Scientist: What is the starting design, and how does it sit on its target?

Colleague: It is a 76-residue minibinder against a bacterial endonuclease. Every structure and binding effect here is inferred by computation, not observed.

Scientist: These are the sequences.

Target: MNTFEKLYKELKRKYGPPKGQWSLWCKRPKTNKERGKVIIGAILTQRTNWRNVELAIKNLNQAKINSLQDIFRRGPKKIENLIKPSGFYKAKAQYLFNLAKFIIKNYGSLEKMKKEKTEKLKEELLQLKGIGPETADSILLYALDKPIFVIDEYTRRLVKKRKLAKNLSYNFLQKLFEKNLRKDFKLYQDFHALIVIDGKARFG

Starting design: MRKTLTPDQQDLLEHALETIRDERAAAGLPALDEEDSEFYRRALRRFFLAGGKLRSEFSFDLFVRRARRLFREYRQ

Backbone model:
Amino acid sequence: MNTFEKLYKELKRKYGPPKGQWSLWCKRPKTNKERGKVIIGAILTQRTNWRNVELAIKNLNQAKINSLQDIFRRGPKKIENLIKPSGFYKAKAQYLFNLAKFIIKNYGSLEKMKKEKTEKLKEELLQLKGIGPETADSILLYALDKPIFVIDEYTRRLVKKRKLAKNLSYNFLQKLFEKNLRKDFKLYQDFHALIVIDGKARFG
Amino acid sequence: MRKTLTPDQQDLLEHALETIRDERAAAGLPALDEEDSEFYRRALRRFFLAGGKLRSEFSFDLFVRRARRLFREYRQ
């Protein structure tokens, strides 16, 4: 059992099944509605914290905006004040609308989008304004069940602390984790979630 | 060092201040008056003008915690 597999088992033992944010994000299987909620959260979490995202999602729910179809129907202007707690809300409202429009127009449903190849989906997502590699890979992994490992600041800090690598670039670390783990989206969802949970527990 | 914030930095400053207000309300603490709000704005402005960046959830939370610590010291 290599170092990465040992680390996964250590974190799983320490924290148990993912909770909070991760009870939805690591839920398997997901409905199309649940996949849409993950996508909304992935956009809203940019340059803020999850607590602020929860406030924004609560506002959306109270306004009966619960799906990408609702976002596309209502338009970005109707969403801005509801997602204000997440910050950058004018830009994020536009990003959400553009992404909802892209998915509906090009795929029709998240179920159909999920059947497309990971590489093509990543290229398409990266072309959308406001979607960088971390956000694209979060959508691919957590909403579309693609076996692609997500690298974030918590991942980099863990790698540095455990001396797993000196190179902390996104692509290098993504390849490092994927090379050392079986190619399994369930493992990737759980492991990345545990890395974030562990990072947040140690941040205090 | 720049004397004005970029629009992106200004948005992030207001977002951090709103986060602090929300956390205070959740903890049952009094709302910030105008003077205390301005203390936070000055601290946040200094952070950005000194080259500070908030690119991740981790750095955002660290920044908010530091601002709160400075505020407690200011009020003592």

Which parts meet?

Colleague: On binder helix 1, H15 hydrogen-bonds to target T48 and N52, while D11 and L12 lie against target F88. Binder D8 and E23 form salt bridges with target R47 and R51, respectively. On helix 3, E57, F60 and D61 gather around target N49, and F58 rests on target E153, Y154, R157 and F203.

Scientist: What happens with E23R and D61E together?

Colleague: This candidate is predicted to bind more weakly. E23R replaces the partner of target R51 with a like charge, and D61E lengthens a side chain that hydrogen-bonds to target N49. Repulsion is plausible, but no reliable pose emerges, and the pair alone cannot separate the two effects.

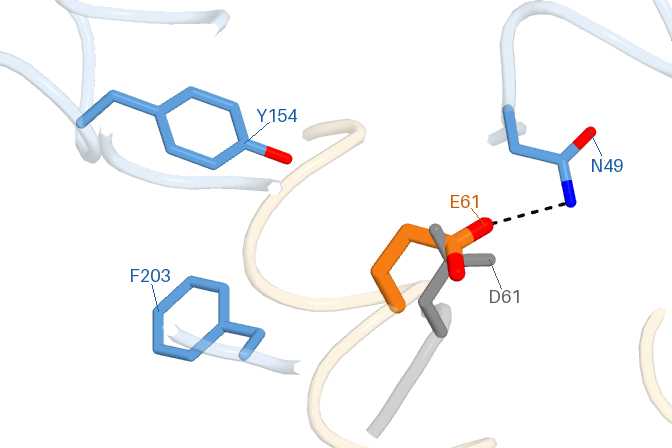
D61E near target N49, Y154 and F203, with the old side chain gray, the new one orange and target residues blue. In every panel, a dashed line is a polar contact in that particular model; the text goes by what most predictions agree on, which may be fewer bonds.

Scientist: And H15E with L62R?

Colleague: Predicted affinity is far lower. Besides its hydrogen bonds, binder H15 fits against target T48, S86 and G87, whereas L62 on helix 3 has no consistent contact. Losing the histidine is the likelier cause, though both change at once and the new placement is uncertain.

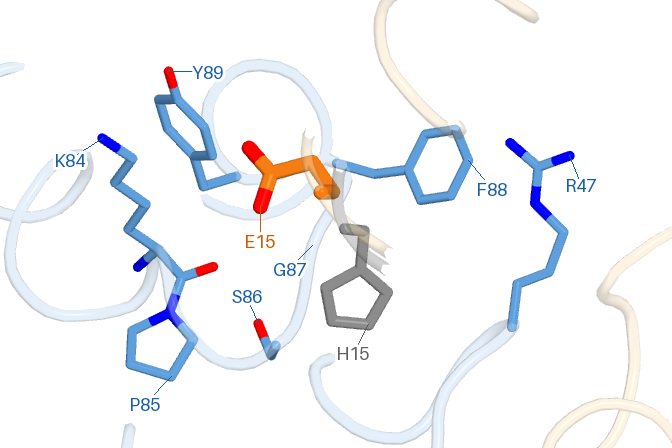
H15E laid onto the earlier design's pose, near target R47, S86, G87 and F88.

Scientist: What does F60M do?

Colleague: The candidate is predicted to bind much more weakly. The binder's F60 ring lies against target loop residues T48 and N49. Methionine is also hydrophobic, but flexible and without a flat face, so shape may matter here. Its own contacts cannot be assigned with confidence.

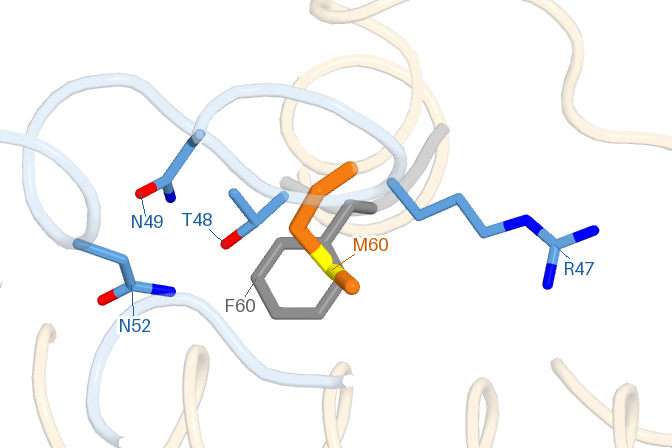
F60M beside target R47, T48, N49 and N52.

Scientist: How about H15Q alone?

Colleague: It gives far lower predicted affinity. Glutamine can form hydrogen bonds, but perhaps cannot reach target T48 and N52 while fitting against S86 and G87 as the compact ring does. There is no dependable pose to check that against.

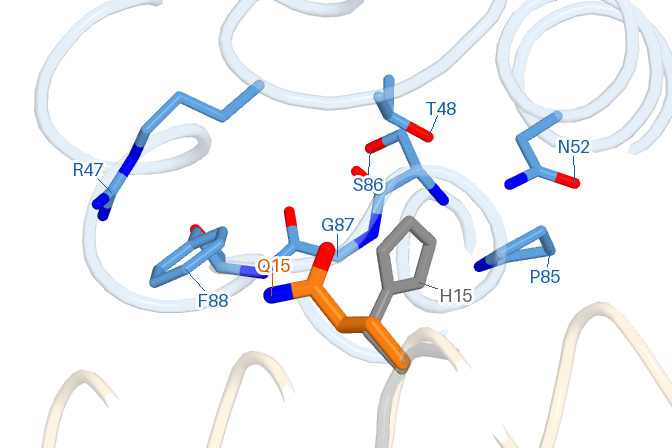
H15Q superimposed on the earlier design's pose, near target T48, N52, S86 and G87.

Scientist: What about P30S?

Colleague: Predicted affinity is essentially unchanged, so P30 stays. Neither proline nor serine at this binder loop position keeps contact with the target.

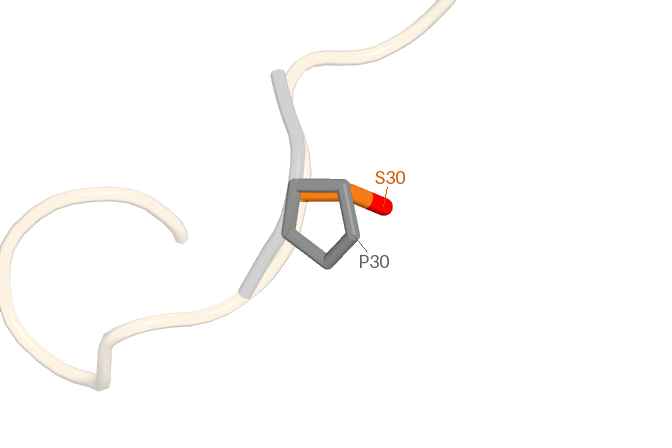
P30S, with no target residue close enough to draw.

Scientist: And L54D?

Colleague: That candidate is predicted to bind far more weakly. L54, in a binder loop, only grazes target R47, so direct contacts do not explain the size of the loss. Aspartate yields no trustworthy pose; its charge might disturb the loop leading into helix 3.

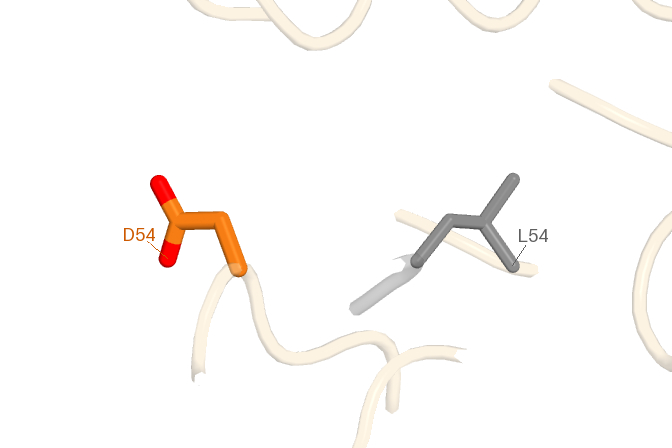
L54D on the earlier design's pose, with no target residue near enough to show.

Scientist: What comes of H15E with F58R?

Colleague: Predicted affinity is much lower, and the starting sequence remains the working design. The binder loses both the histidine at target T48 and N52 and the phenyl ring against Y154 and F203. Arginine might also repel target R157, but the placement is unresolved and F58R's share is unknown.

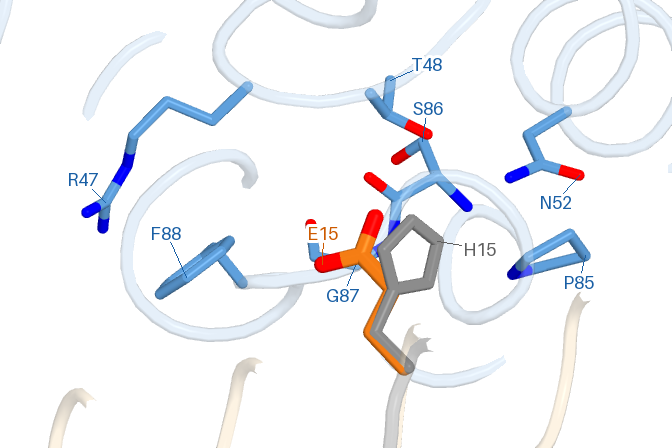
H15E overlaid on the earlier design's pose, beside target T48, N52, S86 and G87.

Scientist: How does D11E fare?

Colleague: It is predicted to bind more tightly and becomes the working design. Both acids lie against target F88. An extra methylene may let this helix 1 residue meet the ring more comfortably, although its contact partner is the same.

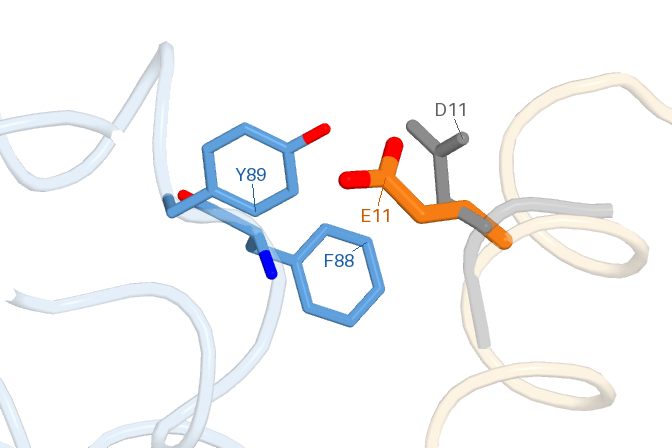
D11E next to target F88 and Y89.

Scientist: What about D61E by itself?

Colleague: Predicted binding is about the same, so D61 stays. Glutamate keeps the hydrogen bond to target N49 and also reaches F203. Elsewhere, binder E23 gains a hydrogen bond to target N49, and binder F60 meets target R47. Binder E57 trades its hydrogen bond to the target's W50 backbone for one to Y154. The neutral result points toward E23R as the trouble in the earlier pair, though the background now includes E11.

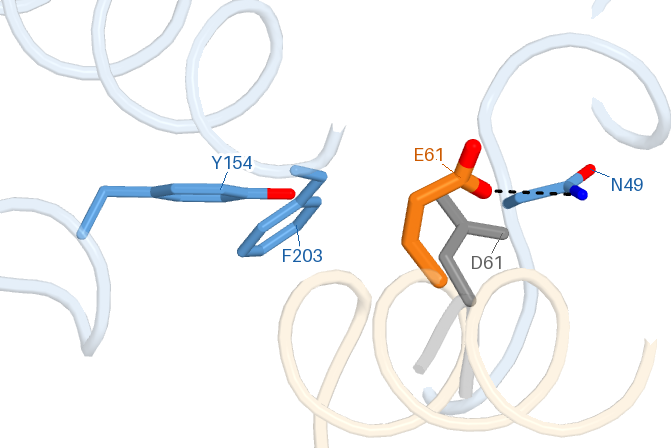
D61E with target N49, Y154 and F203.

Scientist: And Q9E with R65E?

Colleague: Predicted affinity is higher, and both mutations enter the working design. Position 9 on helix 1 has no lasting target contact either way, while R65E on helix 3 gives up a hydrogen bond to the target's F203 backbone. The contacts therefore do not explain the gain. Added negative charge may suit a site bearing R47, R51 and K200, but neither mutation can be credited alone.

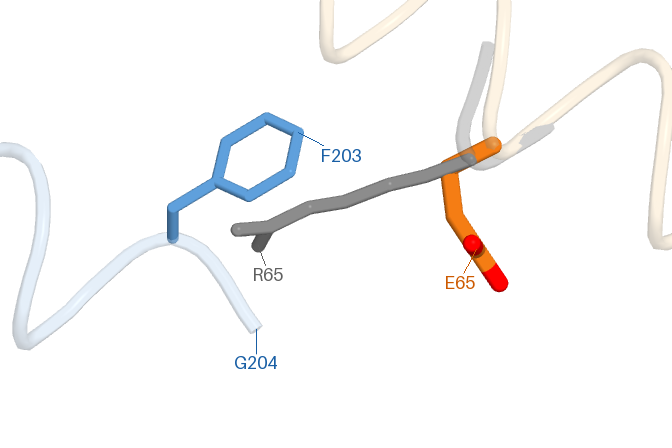
R65E near target F203 and G204.

Scientist: What does H15D do?

Colleague: The candidate is predicted to bind far more weakly than the working design. Aspartate is short and charged, and no clear pose replaces the histidine's fit at target T48, N52, S86 and G87. Since neutral glutamine also loses ground, the missing ring probably matters beyond any effect of charge.

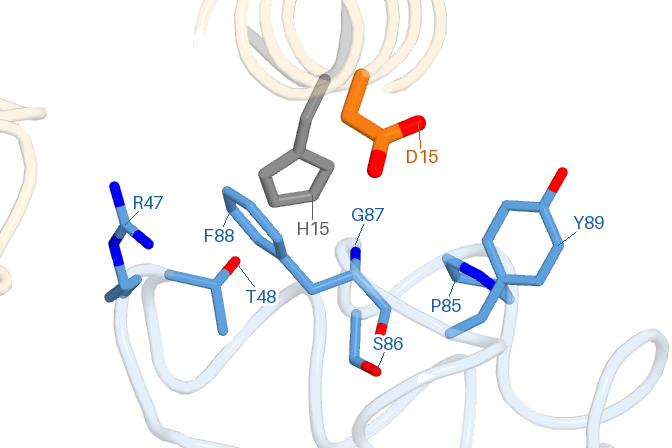
H15D placed on the earlier design's pose, near target T48, S86, G87 and F88.

Scientist: How about L54E?

Colleague: Predicted affinity is again far lower. Leucine's slight touch on target R47 gives way to an uncertain placement. With both acids faring badly, this binder loop position seems to need a nonpolar side chain despite the arginine nearby.

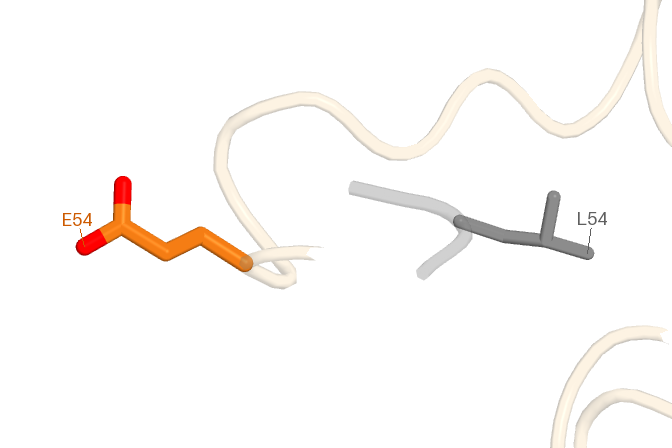
L54E mapped onto the earlier design's pose, with no target residue within drawing range.

Scientist: And L54V?

Colleague: This candidate is predicted to bind more tightly, and V54 is carried forward. Valine, like leucine, only brushes target R47. Binder F60 now rests on R47, while binder E23 loses its salt bridge to target R51. The smaller hydrophobic residue may seat the loop better. The F60 contact is unlikely to be the whole explanation, since it also appears with D61E without a gain.

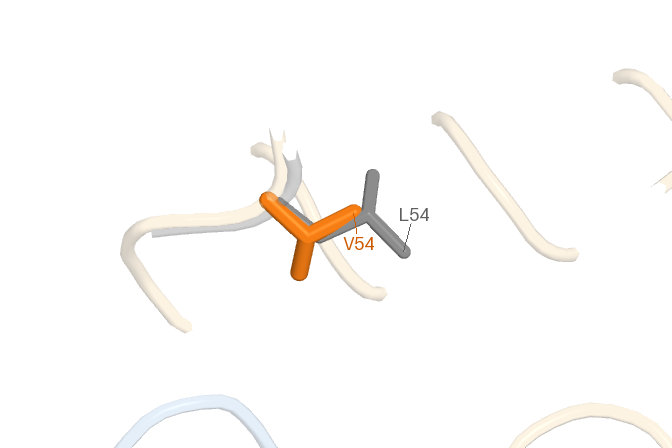
L54V, with no target residue close enough to appear.

Scientist: What happens with A26Q?

Colleague: Predicted affinity hardly moves, and A26 stays. Either residue at this helix 1 position only skims target R51, so the longer polar side chain adds no firm contact.

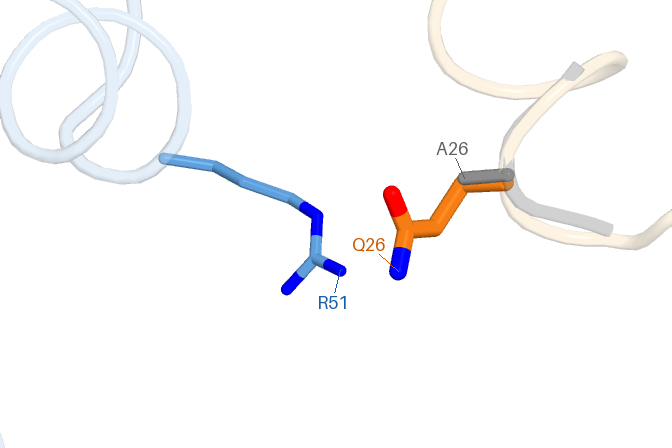
A26Q near target R51.

Scientist: What about D22H?

Colleague: Predicted affinity is higher, and H22 joins the working design. On helix 1, aspartate scarcely reaches target R51, whereas histidine lies against target L55. Binder H15 gains contact with target N52 and a hydrogen bond to the S86 backbone. Binder E23 recovers its salt bridge with target R51, though it no longer lies closely against it. The ring probably offers L55 a better surface than a carboxylate does, and may settle the helix.

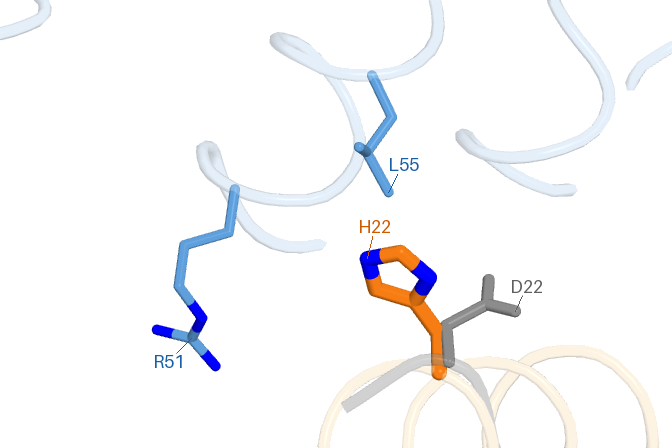
D22H beside target R51 and L55.

Scientist: Which candidate ranks best overall?

Colleague: The one carrying Q9E, D11E, D22H, L54V and R65E. It is predicted to bind far more tightly than the start, with a confidently modelled interface. Binder E11 now hydrogen-bonds to the target's F88 backbone, and binder D61, L62 and E65 all touch target F203.

Final design: MRKTLTPDEQELLEHALETIRHERAAAGLPALDEEDSEFYRRALRRFFLAGGKVRSEFSFDLFVERARRLFREYRQ

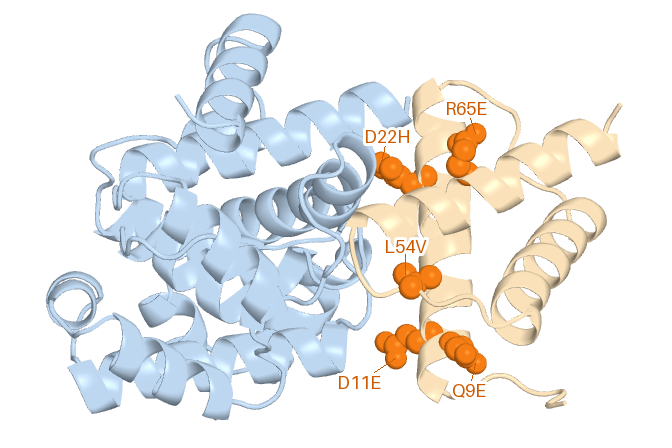
The final complex, with the target pale blue, the binder pale orange and side chains that differ from the start as orange spheres.

Scientist: So what does this target want from a binder?

Colleague: The predictions favor two rings at the center: histidine at binder position 15 against target T48, N52, S86 and G87, and phenylalanine at 60 against target R47, T48 and N49. Around them, they prefer glutamate at 11 by target F88, histidine at 22 by target L55, and a small hydrophobic valine at 54.

The best model also keeps binder F58 on the target's Y154 and F203 patch, with acids at 8, 23, 57 and 61 facing target R47, R51 and K200, though their individual contributions are less certain. Extra negative charge looks useful at 9 and 65 taken together. The predictions argue against acids at 15 or 54, glutamine at 15, methionine at 60 and, more tentatively, arginine at 23.